Mutating a minibinder against a CYTH domain protein

The target was a CYTH domain-containing protein from Caulobacteraceae, possibly one domain of a longer chain.

Target sequence: MAASSHREIERKFLVRHDGWRAQVVGEPVVMRAGYVSRRKEASIRVRFEGEAAILTLKGQAIDPEGRERPEFNIPIPADQGAAILESGMVDGGVIRKTRYRVQVGESLFEVDEFEHPRAGLVLAEIELPSADADFERPDWLGEEVTADGRYSNAMIAGEA

The site was a largely hydrophobic stretch of strands with adjoining loops and a helix. The binder was a three-helix miniprotein of 72 residues.

Starting binder: MVDYGSMTKDELVDEAVEKSEALYKYAKKKGAIDVSLEEFKEAIRKIATGLPSEDLIILIIFLADSVEDDDQ

Modelled complex:
């Protein structure tokens, strides 16, 4: 079995109501993200998490449910990240959203509230040690959309 | 000055893998990566193979520009 040692295993959900706000821990992070490449097979993204610039390189999903794909998240100099986001290199537009960390028992969700595009969209994500790992399911957690491309950040960036 | 526009897809993939070594060193220093250089380059090759040539050229330019080896 050959596997990338850097793989993202996550599941994504719609949010039914704002009850998650009571379970927020830590400080929210404002994020701006732009894609140099938004392909099904691979993507190149620059994202600011506050003032920190992160280069993300993603490969093709290795499972049919789209839960697991190779991914590198590499901090880069902020001036280089800014130059990319302000250039003509961005495919589509720049996403702006706020990420909240939301603690539900032993489960830590990342809840993203989008400002642009799709103002008002709220998505919950949870990173898991395996694709089928158990996690807490609070009543604000809605339909799973992990495999629904309409809710991928790459497709949402195309709407900007 | 390298004319990436005249390069084949395979040449662009090779170039991206070569230029990624500096990114690996940077990422390793930052504690952002826990794989070997060989594993990293293998993964970059797979990712780069999935990108069209125009996107690869952008990646290569970024990789070349982000490297400050002489200042390290």
């Amino acid at each position: 079995m050959a596997a990338s040692s850097h793989r993202e295993i996550e599941r994504k959900f719609l949010v039914r109501h704002d009850g998650w706000r009571a379970q927020v821990v830590g400080e929210p992070v404002v994020m701006r993200a732009g894609y140099v490449s938004r392909r099904k097979e691979a993507s190149i993204r620059v994202r600011f998490e506050g003032e920190a610039a992160i280069l993300t390189l993603k490969g093709q999903a290795i499972d049919p449910e789209g839960r697991e794909r190779p991914e590198f998240n590499i901090p880069i100099p902020a001036d280089q990240g800014a130059a990319i986001l302000e250039s003509g290199m961005v495919d589509g537009g720049v996403i702006r959203k706020t990420r909240y960390r939301v603690q539900v028992g032993e489960s830590l969700f990342e809840v993203d509230e989008f400002e642009h595009p799709r103002a008002g969209l709220v998505l919950a994500e949870i990173e898991l040690p395996s694709a089928d790992a158990d996690f807490e399911r609070p009543d604000w957690l809605g339909e799973e959309v992990t495999a629904d491309g309409r809710y991928s950040n790459a497709m949402i960036a195309g709407e900007a | 000055m390298v004319d990436y526009g005249s390069m084949t897809k395979d040449e662009l993939v090779d170039e991206a893998v070569e230029k990624s070594e500096a990114l690996y060193k940077y990422a390793k220093k930052k504690g952002a990566i826990d794989v070997s250089l060989e594993e990293f380059k293998e993964a970059i090759r797979k990712i780069a193979t999935g990108l069209p040539s125009e996107d690869l050229i952008i990646l290569i330019i970024f990789l070349a520009d982000s490297v400050e080896d002489d200042d390290q």

All structures and effects here came from a prediction model, not measurement, and may not reflect real binding. Each trial mutated the baseline, meaning the best design up to that point.

In the first trial, predicted binding after Asp34 to Glu was about the same. This binder loop residue had no steady target contact, and the longer acid only grazed target Ala2. The baseline stayed.

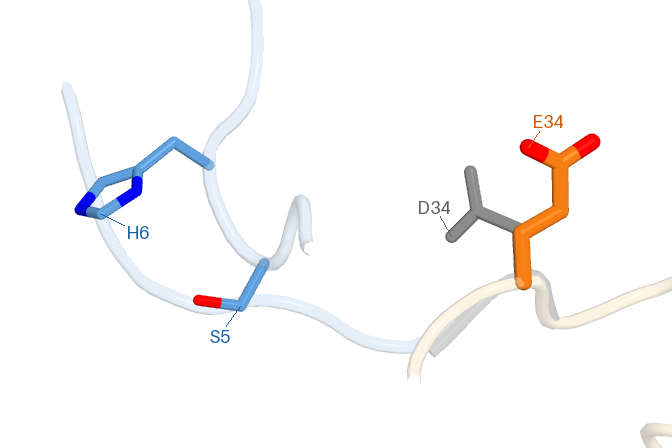
Asp34 to Glu near target Ser5 and His6, with the old side chain gray, the new one orange and target residues blue. Dashes in these pictures mark polar contacts in a single prediction; some don't hold up in repeat predictions, and the text doesn't count them.

According to the prediction, the variant with Leu59 to Arg and Phe62 to Tyr bound worse than the baseline and was dropped. In binder helix 3, Leu59 had rested on target Ile44, and Phe62 on target Leu55, Ile76 and Ile84. The model could not place the variant reliably. A charge and a hydroxyl may both be costly on such a greasy surface.

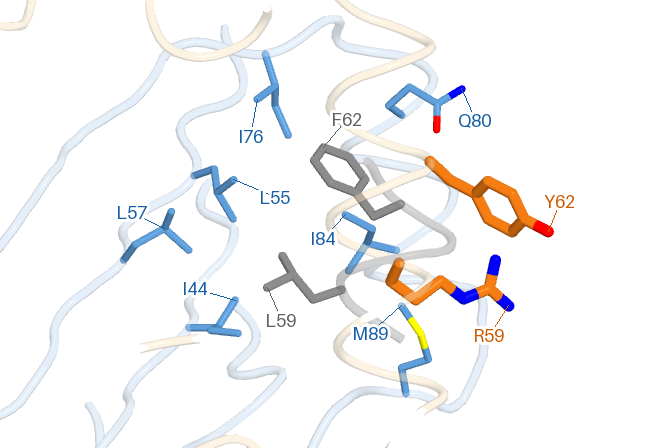
Leu59 to Arg and Phe62 to Tyr among target Ile44, Leu55, Ile76 and Ile84.

For Ala27 to Leu in helix 1, the computed result was a large loss of binding. The alanine had sat against target Ile74, and the mutant had no dependable docked position, suggesting too little room for leucine. Alanine stayed.

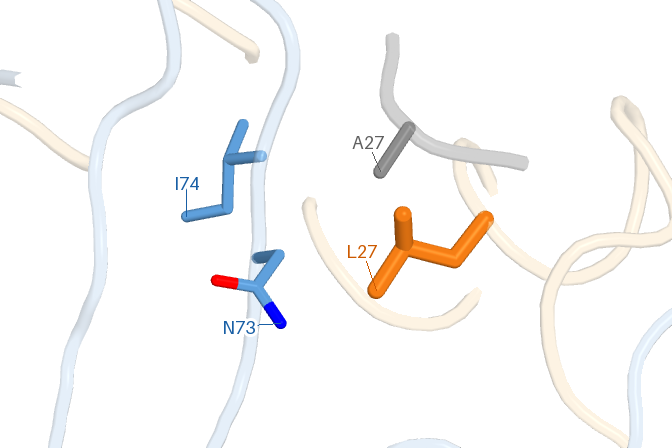
Ala27 to Leu beside target Asn73 and Ile74.

As for Ala43 to Ser with Ile47 to Val, both in helix 2, the binder was predicted to bind worse, and neither was kept. Serine still touched target Phe72. However, Ile47 had covered target Leu57, Lys58, Gly59 and Phe72, whereas valine reached only Lys58. Binder Ala27, Ile33 and Phe40 also lost contacts. The shorter valine was a plausible but unproven cause.

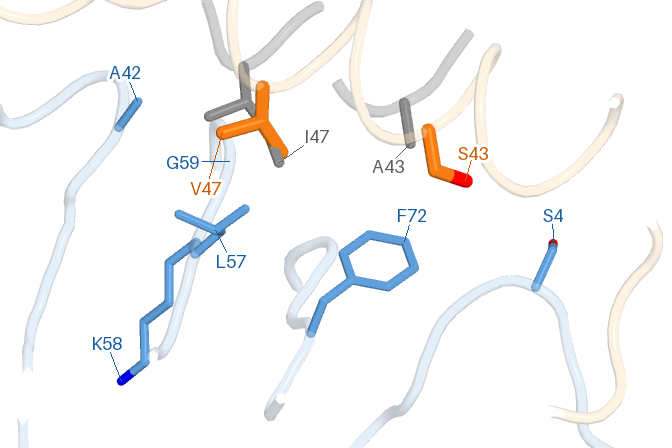
Ala43 to Ser and Ile47 to Val near target Leu57, Lys58, Gly59 and Phe72.

Modelled binding after Ala32 to Ser and Gly50 to Asp was weaker, so the baseline held. Binder loop residue Ala32 had leaned on target Pro75, while Gly50 in helix 2 skimmed target Arg39, Glu41 and Ala42. No convincing complex emerged. Serine may suit the proline ring poorly, or aspartate may have crowded the surface near the target's glutamate.

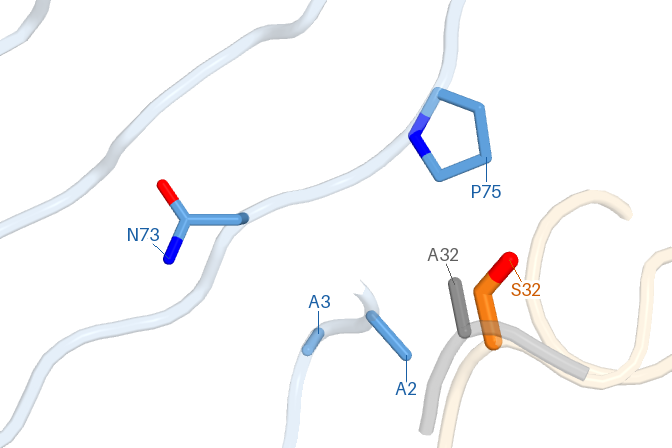
Ala32 to Ser near target Asn73 and Pro75.

The Lys46 to Ile variant was predicted to bind better than the baseline and replaced it. The helix 2 lysine had made no lasting contact, but isoleucine settled against target Ile62 and Pro70, probably burying extra nonpolar surface. Binder Tyr26 also gained contact with target Ile74 and a hydrogen bond to the target's Pro75 backbone, although binder Phe40 left Ile74.

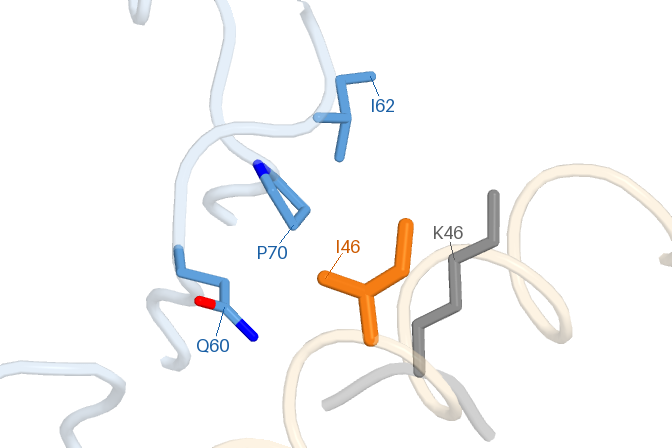
Lys46 to Ile beside target Gln60, Ile62 and Pro70.

With Glu15 to Lys and Ile46 to Phe, the prediction was a loss of binding, and both were discarded. Position 15 in helix 1 made no steady contact with either charge. Phenylalanine kept target Ile62 and Pro70 and added Gln60, but the binder shifted, pulling its Leu23 and Tyr26 off target Ile74. The ring may have been too bulky, though it was not tested alone.

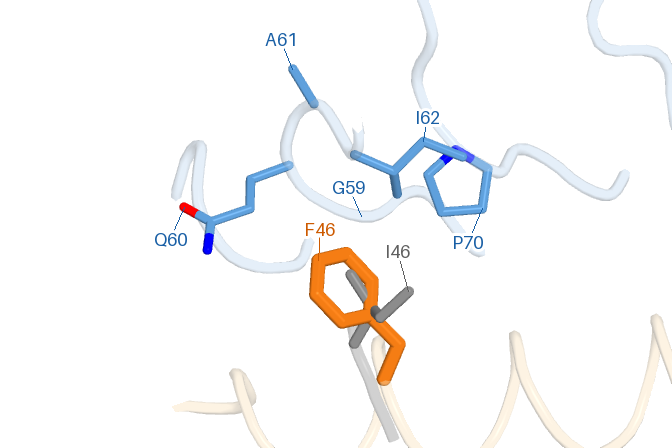
Ile46 to Phe near target Gln60, Ile62 and Pro70.

As for Ile47 to Phe, the binder ended up binding far worse in the model, and isoleucine stayed. The ring reached target Ala42 and Ile44 but gave up Gly59, Pro70 and Phe72. The binder moved, its Tyr26 and Ala27 leaving target Ile74. The new helix 2 contacts apparently did not compensate for that rearrangement.

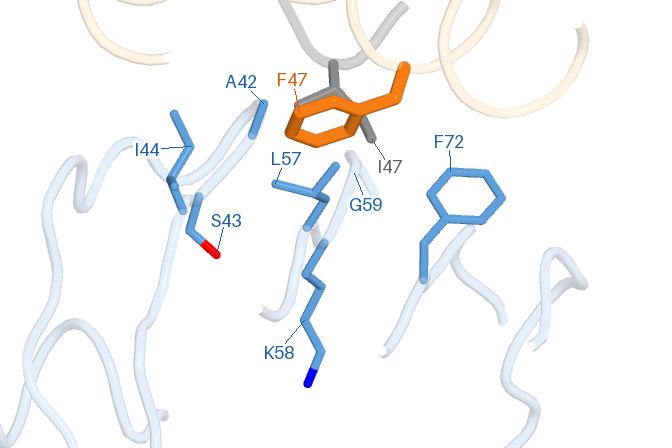
Ile47 to Phe among target Ala42, Ile44, Leu57, Lys58 and Phe72.

Predicted binding after Phe40 to Leu was much weaker, and the mutation was dropped. This helix 2 ring had lain against target Phe72, and without it the model found no reliable arrangement. Leucine probably could not replace the broad aromatic contact, or the ring's support of the binder's own fold.

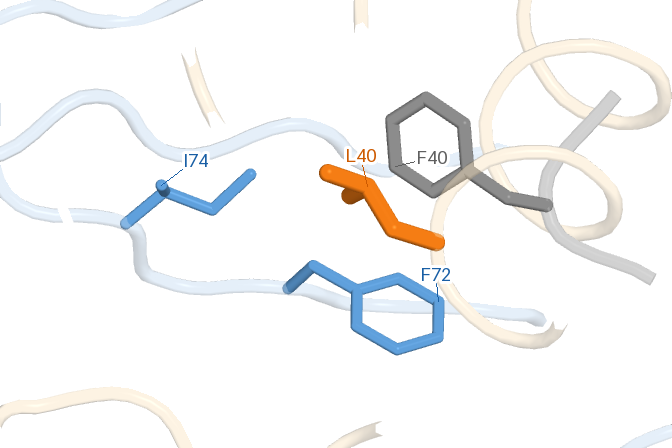
Phe40 to Leu beside target Phe72 and Ile74.

According to the prediction, Leu59 to Ala with Asp70 to Glu bound worse than the baseline, which stood. The binder's tail residue 70 touched target Pro77 either way, but alanine at 59 lost target Ile44 and only brushed Met89. The binder shifted, its Ile60 taking over Ile44, while its Tyr26 and Asp55 lost hydrogen bonds. Removing the leucine's bulk seemed the likelier cause.

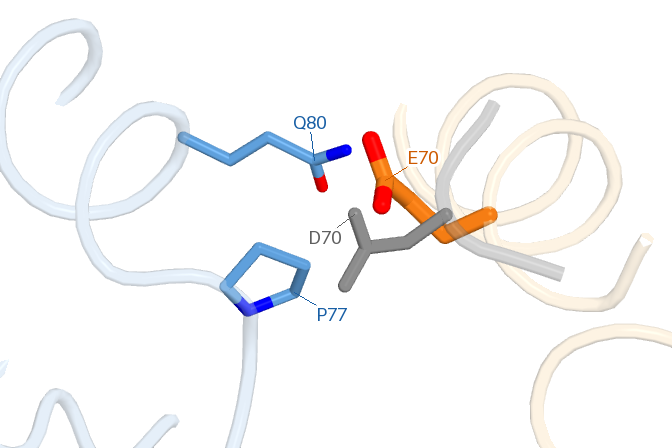
Asp70 to Glu near target Pro77 and Gln80.

For Asp69 to Ala, at the end of helix 3, computed binding was level with the baseline. Both side chains merely grazed target Gln80, so the acid seemed to contribute little. The mutation was not kept.

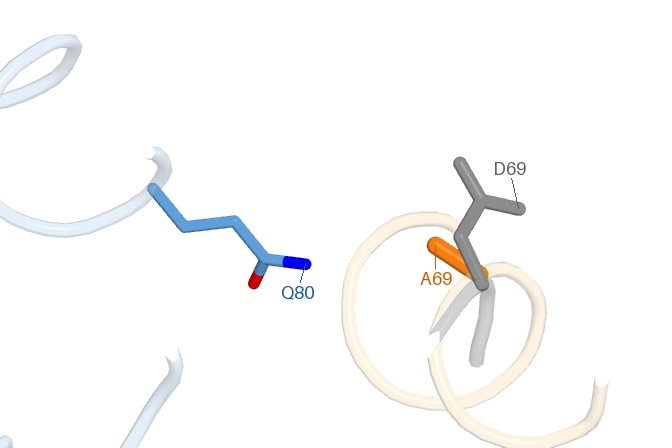
Asp69 to Ala beside target Gln80.

As for Ile33 to Leu with Glu54 to Asn, the binder was expected to bind about as well as before, and the baseline stayed. Loop position 33 kept its contact with target Phe72. In helix 3, both Glu54 and its neighbor Asp55 lost salt bridges to target Arg39, hinting that those charge pairs were worth little.

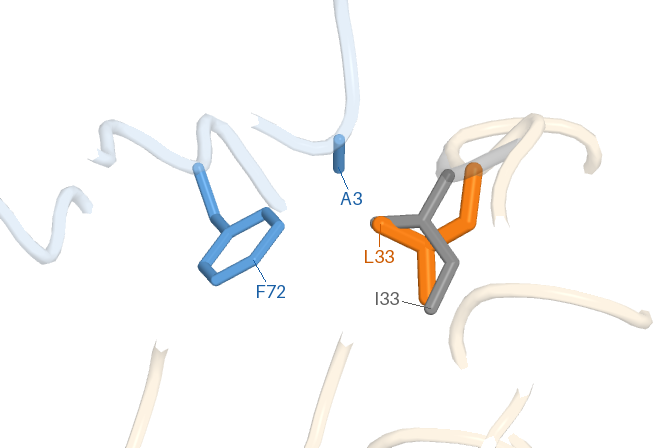
Ile33 to Leu near target Ala3 and Phe72.

Modelled binding after Leu23 to Gln and Phe40 to Leu was far weaker, and neither was kept. Binder Leu23 in helix 1 had covered target Ile74, and Phe40 had met target Phe72. The variant could not be docked with confidence. Since Phe40 to Leu had done that alone, the glutamine's effect remained unknown.

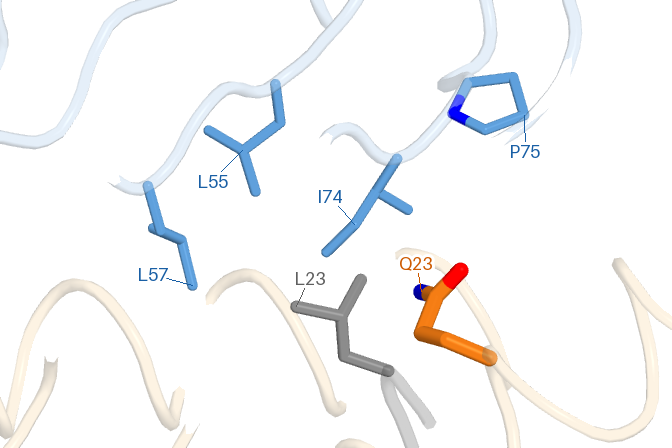
Leu23 to Gln near target Leu55, Leu57, Ile74 and Pro75.

The variant with Asp55 to Leu and Ser66 to Ile, both in helix 3, was predicted to bind better and became the baseline. Leucine gave up a hydrogen bond to target Ser37 and a salt bridge to Arg39, but still lay against Ser37. Position 66 exchanged its contact and backbone hydrogen bond with target Gln80 for packing against Ile76. Nonpolar burial may have outweighed polar bonds that compete with water, though neither mutation could be credited alone.

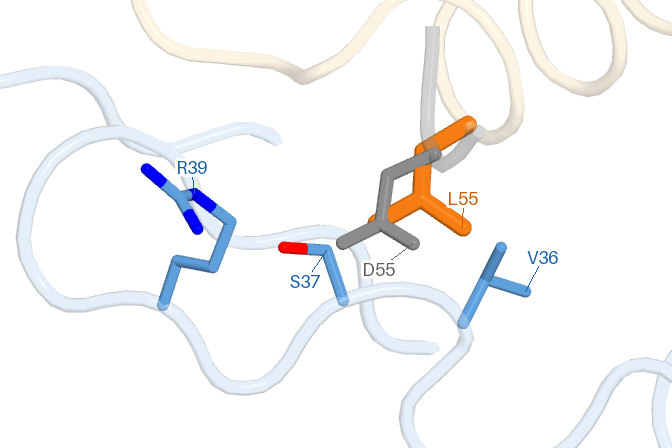
Asp55 to Leu beside target Val36, Ser37 and Arg39.

For Ala43 to Gly with Phe62 to Ile, the computed result was a gain in binding, and both were carried forward. Binder Ala43 had touched target Met1 and Phe72, while glycine only skimmed Pro70 and Phe72. At binder position 62, isoleucine left target Leu55 and Ile76, kept Ile84 and picked up Met89. Smaller side chains may have let the helices seat better, but the contacts did not clearly explain the gain.

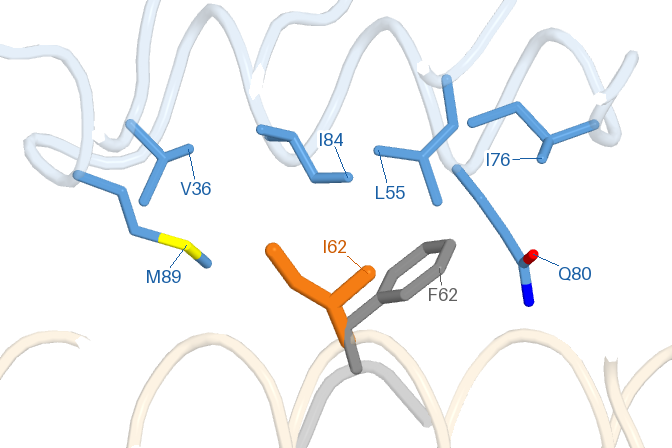
Phe62 to Ile among target Leu55, Ile76, Ile84 and Met89.

As for Asp69 to Ser, predicted binding ended up about the same. In this baseline the binder's aspartate hydrogen bonded to target Gln80 and lay near the like charge of target Asp79. Serine kept the bond and removed the charge, to no evident benefit, so aspartate stayed.

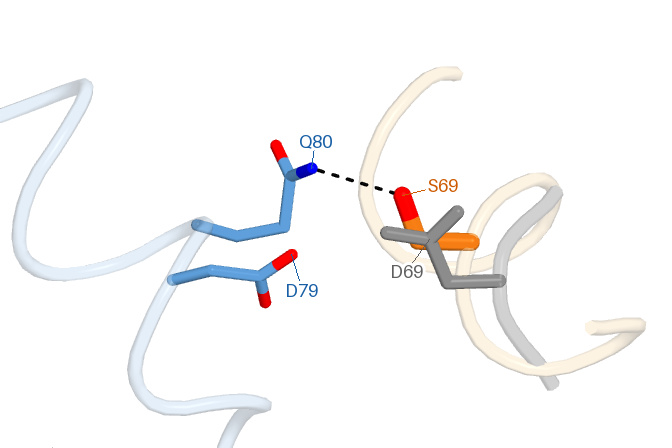
Asp69 to Ser near target Asp79 and Gln80.

Computed binding after Ile47 to Tyr was essentially unchanged, and isoleucine was retained. Tyrosine kept target Leu57 and Lys58, traded Pro70 and Phe72 for Gly59, and hydrogen bonded to the target's Ser43 backbone as the binder shifted. That bond might explain why it fared better than phenylalanine, although the baseline had also changed in between.

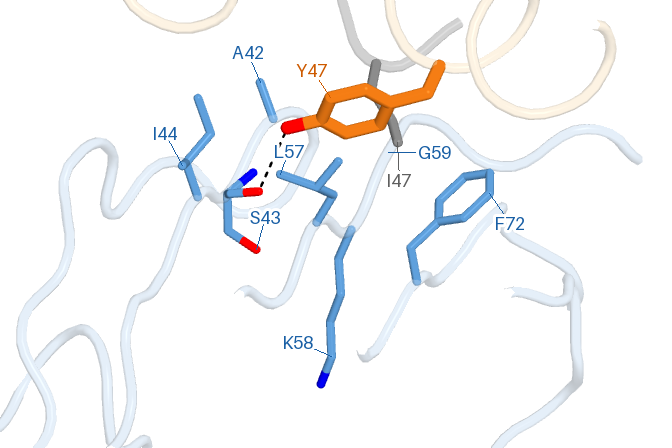
Ile47 to Tyr among target Ser43, Leu57, Lys58, Gly59 and Phe72.

According to the prediction, the Glu42 to Phe variant bound no differently from the baseline, which stayed. The helix 2 glutamate had no steady partner, and the ring just brushed target Met1 and Ile62, presumably burying too little to matter.

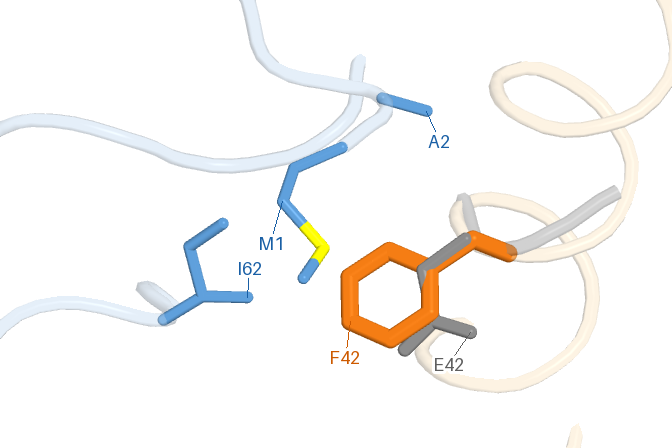
Glu42 to Phe near target Met1, Ala2 and Ile62.

With Ile46 to Val and Leu51 to Gln, the predicted result was a large loss of binding, and both were dropped. Valine still met target Ile62 and Pro70. Glutamine, in the loop after helix 2, kept target Ile44 and hydrogen bonded to Ser37, but lost Ala42. Binder Gly50 also lost its backbone hydrogen bond to target Arg39, and binder Leu55 left Ser37. A polar amide at this hydrophobic spot was the likelier problem, though valine may have contributed.

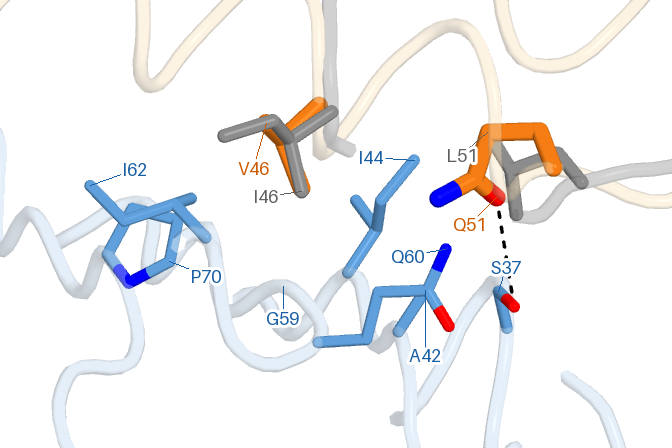
Ile46 to Val and Leu51 to Gln near target Ser37, Ala42, Ile44, Ile62 and Pro70.

The best design overall carried Ala43 to Gly, Lys46 to Ile, Asp55 to Leu, Phe62 to Ile and Ser66 to Ile. It was predicted to bind far better than the start, with a confidently modelled interface.

Final binder: MVDYGSMTKDELVDEAVEKSEALYKYAKKKGAIDVSLEEFKEGIRIIATGLPSELLIILIIILADIVEDDDQ

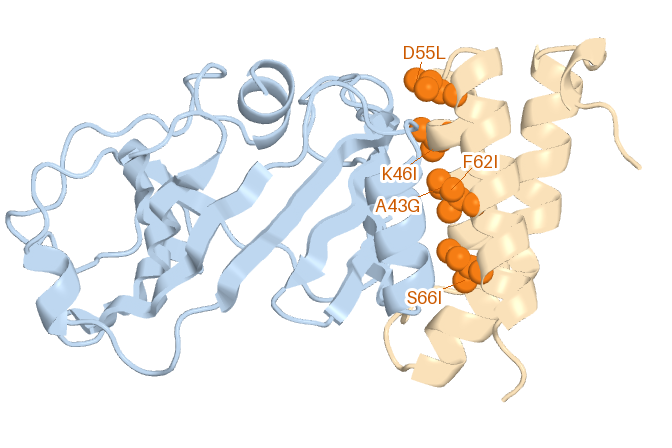
The final complex, with the target pale blue, the binder pale orange and side chains that differ from the start as orange spheres.

For this target, the predictions favored well-fitted hydrophobic contact. The clearest single-mutation evidence supported a small alanine at binder position 27 against target Ile74, phenylalanine at 40 against target Phe72, and isoleucine at 46 against target Ile62 and Pro70. Isoleucine also suited binder position 47, over target Leu57 and Lys58, where tyrosine was tolerated.

Paired mutations suggested keeping binder Leu51 and Leu59 on target Ile44. They also favored binder Leu55 on target Ser37 together with Ile66 on target Ile76, and binder Gly43 together with Ile62, the latter on target Ile84 and Met89. Changes at peripheral binder positions 34, 42 and 69 mattered little, and the salt bridges to target Arg39 appeared dispensable.

The predictions argued against leucine at binder positions 27 and 40 and phenylalanine at 47. Less directly, they disfavored phenylalanine at 46, shrinking 47 or 59, and putting polar or charged side chains at 51 or 59.